The target was Toxin Y4kP, with this sequence: MKIVWSRKALGDLSAIRAYIARDNPAAARRMVLHLVETLETTLPGAPHIGRPGRIFGTREFVVTGTPYLVPYRVQNETIHLLRLYHGARRWPDAL

The starting binder was a nanobody, numbered here sequentially along its chain: EVQLVESGGGVVQPGGSLRLSCVASRITVSDLIVAWYRQTPGNQRDWLATIGTSGNTVYADSVKGRFTVSRDNAKNTVYLQMNSLRPEDTALYYCRDFIWDYWGQGTLVTVSS

All structures and outcomes below were computed predictions, and none was tested experimentally.

The first mutant, N56I, was expected to bind less avidly than its parent, the starting nanobody, and was dropped. In the binder's CDR2, Asn56 had rested against target Lys2 and Val4. Isoleucine gave no reliable model of the complex, so one could only infer that this spot preferred a polar side chain to a branched hydrocarbon.

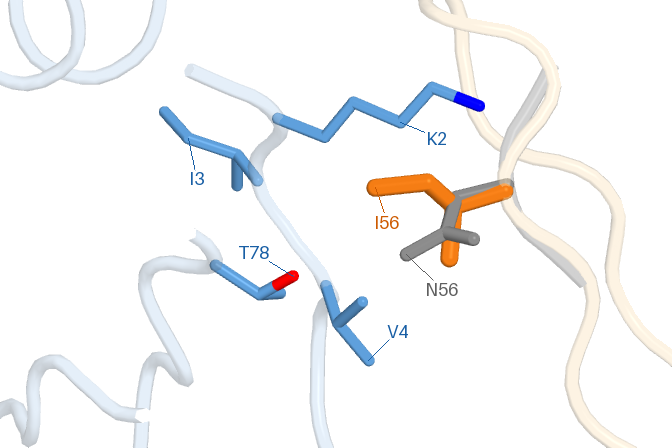
N56I is laid onto the parent's pose near target Lys2, Ile3 and Val4, with the old side chain gray, the new one orange and target residues blue. Throughout, dashed lines are the polar contacts of just the one model drawn; the text counts only contacts that most of the models share.

Versus the parent, V29I was predicted to bind about equally well, and was not kept. Neither valine nor isoleucine at this CDR1 position touched the target consistently, so the extra carbon presumably had little to contribute.

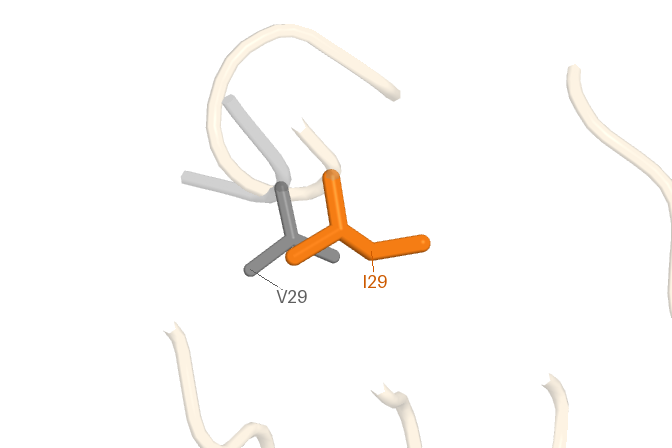
V29I is shown, with no target residue close enough to draw.

For D101Y, the predicted change in binding was a decrease, and the parent stayed. Asp101 in CDR3 had lain against target Arg17, whereas the mutant could not be placed with confidence. Trading a small acid for a bulky, neutral ring may have sacrificed attraction to the positive arginine.

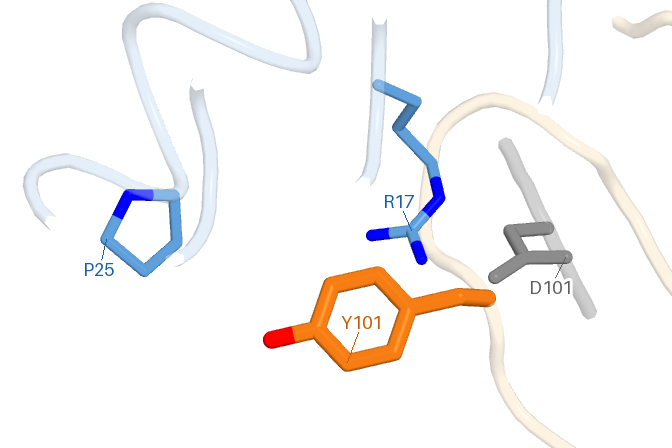
D101Y is shown with target Arg17 and Pro25.

Binding with I33S and I99M together was predicted to worsen, so neither was retained. Ile33 in CDR1 had met target Trp5, Leu10 and Val36, while Ile99 in CDR3 had touched target Leu33 and Val36 and made a backbone hydrogen bond to Arg17. No dependable pose emerged. Poorer coverage of this hydrophobic patch was plausible, but neither edit could be blamed alone.

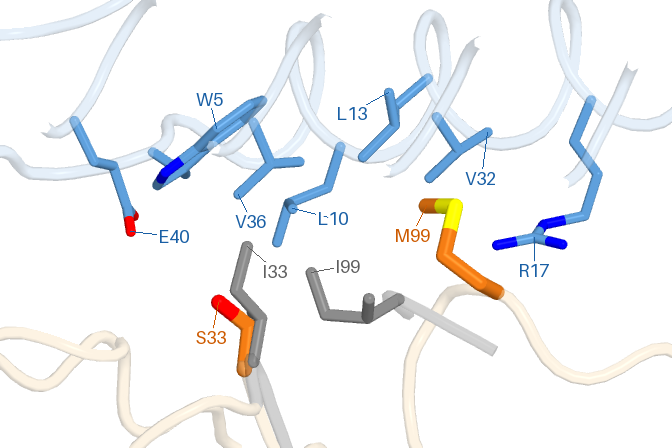
I33S and I99M are laid onto the parent's pose near target Trp5, Leu10, Arg17 and Val36.

The D101Q mutant's predicted affinity decreased, and it was discarded. Its pose was too uncertain to show whether the contact with target Arg17 survived. Glutamine is polar and smaller than tyrosine, so the two results together pointed to lost charge more than added bulk.

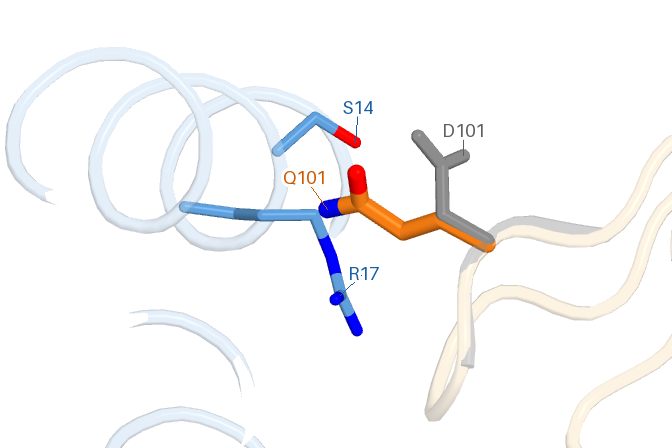
D101Q is overlaid on the parent's pose beside target Ser14 and Arg17.

N56D roughly matched the parent in predicted binding and was not adopted. Aspartate kept asparagine's contacts with target Lys2 and Val4 and added a salt bridge to Lys2. Surface charge pairs often barely repay the cost of shedding water, which may have applied here.

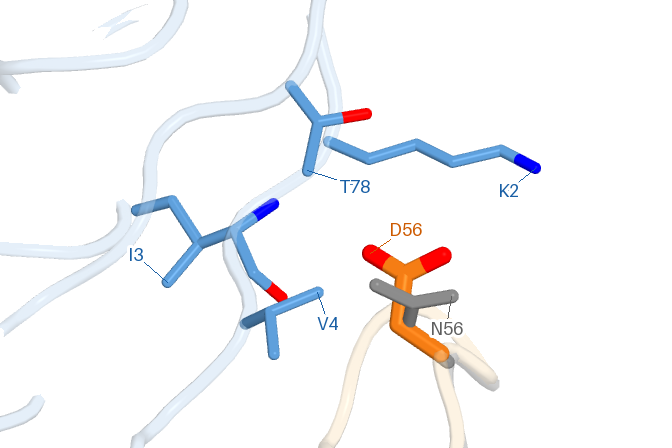
N56D is shown beside target Lys2, Ile3 and Val4.

The binder with R96N was expected to bind about as avidly as the parent, which remained in place. Arg96 in CDR3 had only grazed target Ser14, and asparagine made no lasting contact. Elsewhere, binder Ser54 engaged target Lys2 and the Ile3 backbone, binder Phe98 reached target Leu13, and binder Ile33 left target Leu10, with no evident net benefit.

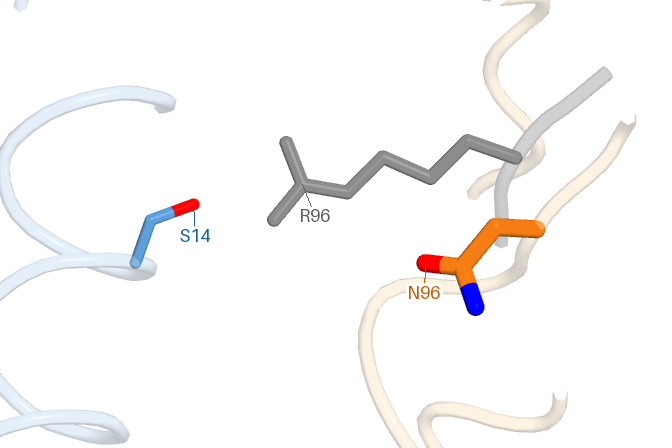
R96N is shown with target Ser14.

Versus the parent, the mutant with S54F and D101Q was predicted to bind worse, and was set aside. Ser54 in CDR2 had brushed target Lys2 and Ile3, and binder Asp101 had adjoined target Arg17, but the new contacts could not be established. Since D101Q was unfavorable alone, the phenylalanine's effect remained unknown.

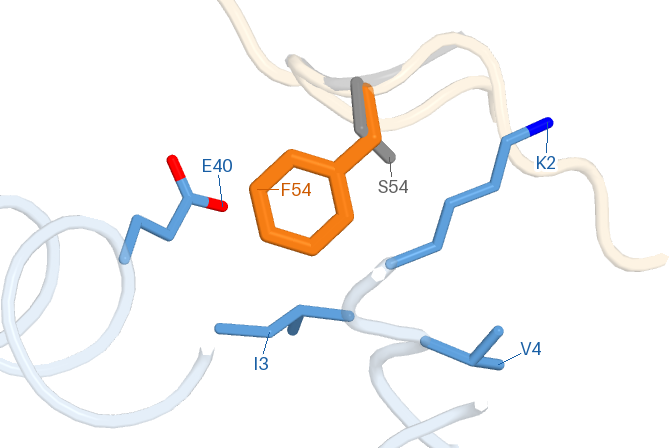
S54F is laid onto the parent's pose near target Lys2, Ile3, Val4 and Glu40.

For G52L, the predicted change in binding was a large increase, and this mutant became the parent. Gly52 in CDR2 had made no stable contact, whereas leucine packed against target Trp5, whose broad ring suits a hydrophobic partner. The pose also shifted: binder Ser54 and Asn56 gained hydrogen bonds to target Glu40, while binder Ile33 lost target Trp5, Leu10 and Val36. The gain probably reflected both the new packing and this rearrangement.

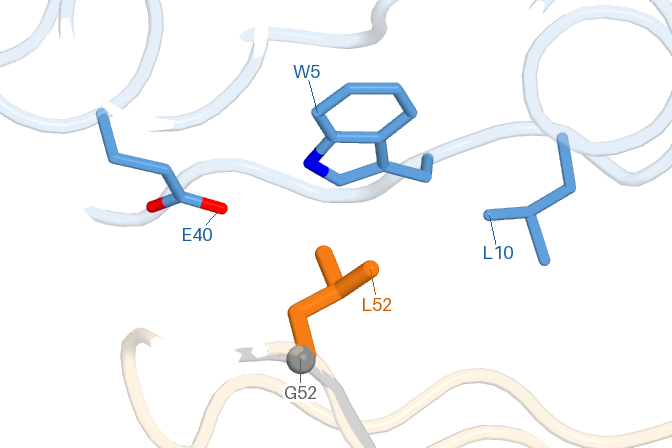
G52L is shown near target Trp5, Leu10 and Glu40, with the old binder laid onto the new pose.

Binding with F98L and I99V was predicted to improve, and both CDR3 edits were carried forward. Leu98 kept phenylalanine's contact with target Ser14 and its backbone hydrogen bond to Arg17, and added Leu13. Val99 kept target Arg29 and Leu33 but lost Val32. Binder Val99 and Trp100 gained backbone hydrogen bonds to target Arg17, although binder Ser54 lost its bond to target Glu40. Smaller side chains may have let the loop settle around the arginine, but neither edit was tested alone.

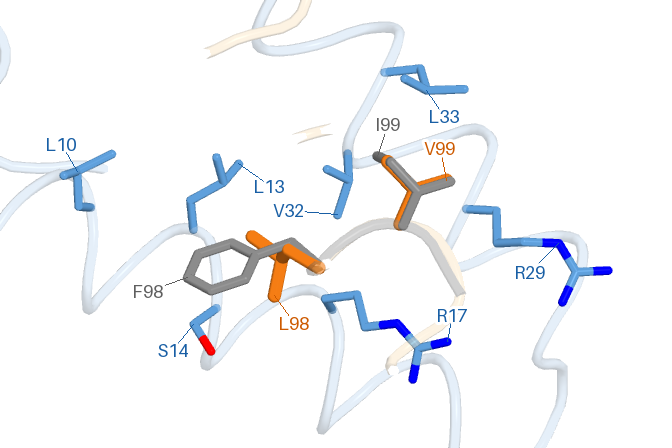
F98L and I99V are shown among target Leu13, Ser14, Arg17, Arg29, Val32 and Leu33.

The S54R mutant's predicted affinity was essentially maintained, and serine stayed. Arginine still lay against target Glu40 and added a salt bridge to Glu37. The cost of immobilizing a long, well-hydrated side chain may have cancelled that attraction.

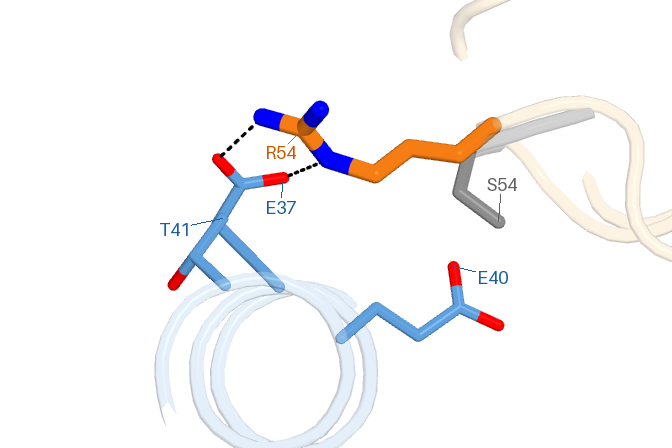
S54R is shown near target Glu37, Glu40 and Thr41.

L98Q with V99Y underperformed the parent by a wide margin in predicted binding, and both were rejected. Binder Leu98 and Val99 had covered target Leu13, Ser14, Arg29 and Leu33, with backbone hydrogen bonds to Arg17. The mutant had no trustworthy pose. Glutamine's polarity, tyrosine's bulk or both could have spoiled the fit.

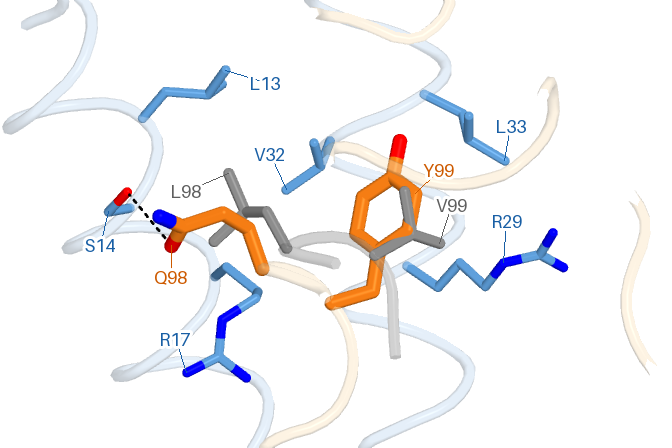
L98Q and V99Y are shown with target Leu13, Ser14, Arg17, Arg29 and Leu33.

The binder with D101E was expected to bind about as avidly as the parent, and was not taken forward. Glutamate stayed against target Arg17 and formed a salt bridge with it, while binder Trp100 lost its backbone bond to that residue. Unlike tyrosine and glutamine in the earlier parent, glutamate preserved the negative charge, supporting the inference that charge mattered here.

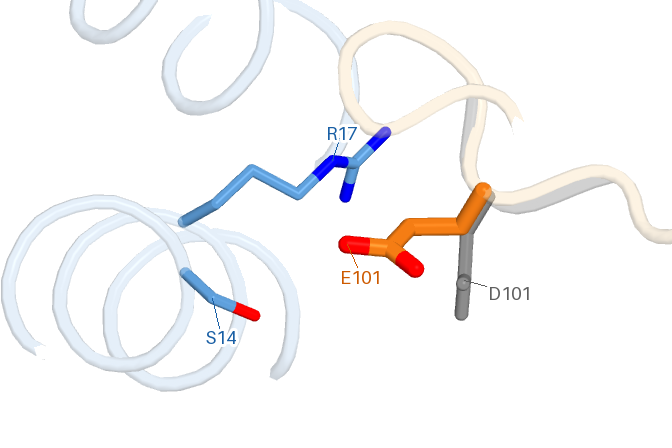
D101E is shown beside target Ser14 and Arg17.

Versus the parent, V58N was predicted to bind better, and it became the new parent. Val58 in CDR2 had touched target Trp5 and Leu10. Asparagine gave up Leu10 but stayed against Trp5 and hydrogen-bonded to its backbone. An amide pairs well with a strand's exposed backbone, which probably helped. Binder Asp46, in the framework, also gained a salt bridge to target Arg7, and binder Ser54 recovered its bond to target Glu40.

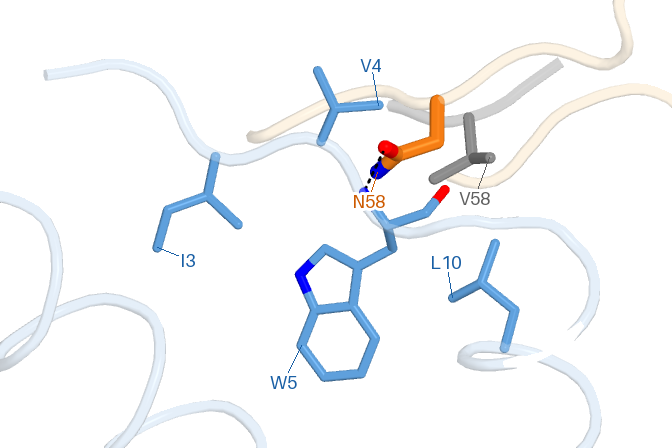
V58N is shown with target Ile3, Val4, Trp5 and Leu10.

For N56D on this parent, the predicted change in binding was a large decrease, so asparagine stayed. Binder Asn56 now hydrogen-bonded to target Glu40 and the Ile3 backbone, and the mutant could not be reliably positioned. Aspartate lacks the amide's hydrogen-bond donor and would probably repel Glu40. The same edit had been harmless beside target Lys2, so its effect apparently depended on the pose.

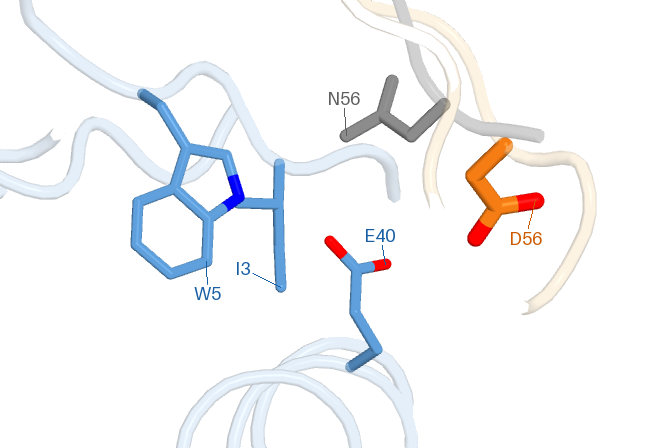
N56D is shown near target Ile3, Trp5 and Glu40.

Binding with L98Q and W100T was predicted to worsen sharply, and the pair was dropped. Gln98 hydrogen-bonded to target Ser14 and the Leu10 backbone, but lacked leucine's backbone bond to Arg17. Thr100 merely skimmed target Arg17, losing tryptophan's backbone bond there and its packing against Arg29. Binder Val99 also lost its Arg17 bond, and binder Leu52 left target Val36. The new polar contacts apparently could not offset these losses, though each edit's share was unresolved.

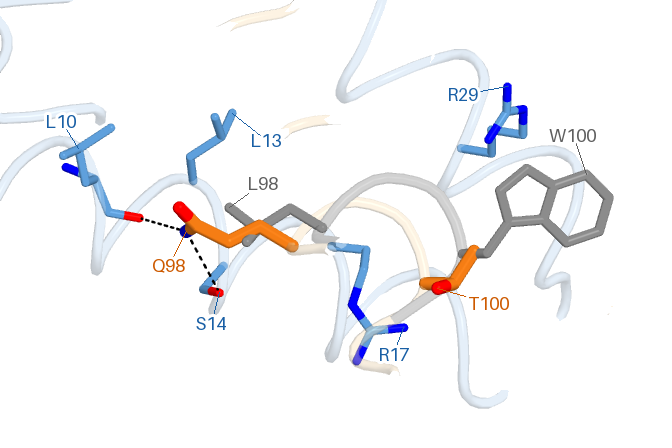
L98Q and W100T are shown among target Leu10, Ser14, Arg17 and Arg29.

The N56L mutant's predicted affinity decreased greatly, leaving the parent unchanged. Leucine still touched target Ile3 and Glu40 but made neither of asparagine's hydrogen bonds. Binder Asp46 also lost its bridge to target Arg7, and binder Ser54 its packing against target Glu40. Similar size seemed to be no substitute for hydrogen bonding.

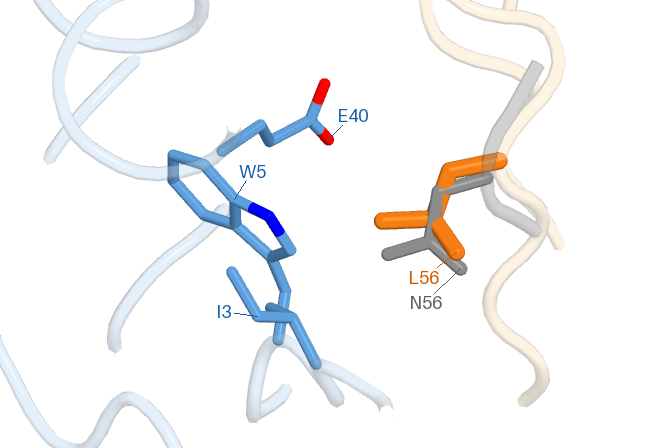
N56L is shown beside target Ile3, Trp5 and Glu40.

R96K roughly matched the parent in predicted binding and was not kept. Arginine had hydrogen-bonded to target Ser14, which lysine scarcely reached. Binder Leu98 gained contact with target Val32, while binder Trp100 lost its backbone bond to target Arg17. As with R96N, the arginine appeared dispensable.

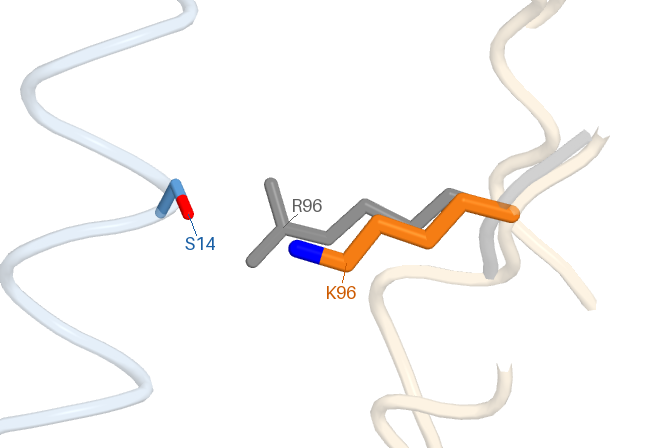
R96K is shown next to target Ser14.

The best design overall carried G52L, V58N, F98L and I99V, had a confidently modelled interface, and was predicted to bind far better than the start: EVQLVESGGGVVQPGGSLRLSCVASRITVSDLIVAWYRQTPGNQRDWLATILTSGNTNYADSVKGRFTVSRDNAKNTVYLQMNSLRPEDTALYYCRDLVWDYWGQGTLVTVSS

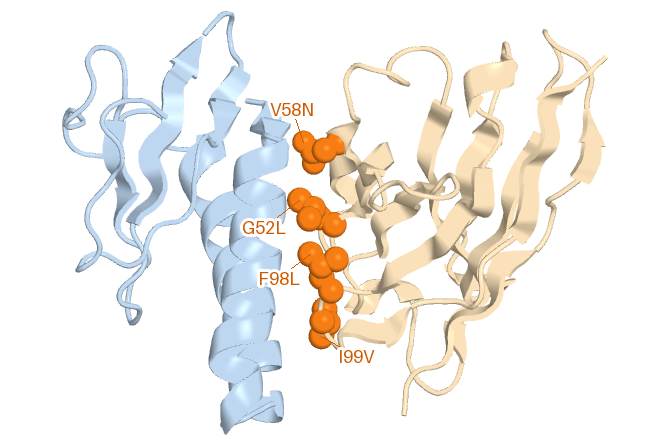
The whole final complex is shown with the target pale blue, the binder pale orange and the side chains changed by G52L, V58N, F98L and I99V as orange spheres.

Against this target, the predictions favored an interface carried by CDR2 and CDR3, supported by framework Asp46 and Trp47 at target Arg7. In CDR2, they favored hydrophobic Leu52 against target Trp5 and Val36, and neutral amides at binder positions 56 and 58 to bond with the target's strand backbone, with Asn56 also engaging target Glu40. In CDR3, they favored modest aliphatic side chains at 98 and 99, tryptophan retained at 100 and an acid at 101, with the loop's backbone bonded to target Arg17. Added salt bridges alone brought no clear gain. The changes to avoid were a hydrophobic residue at binder position 56, an acid there once it faced target Glu40, loss of charge at 101, and glutamine at 98 combined with a bulky residue at 99 or a small one at 100.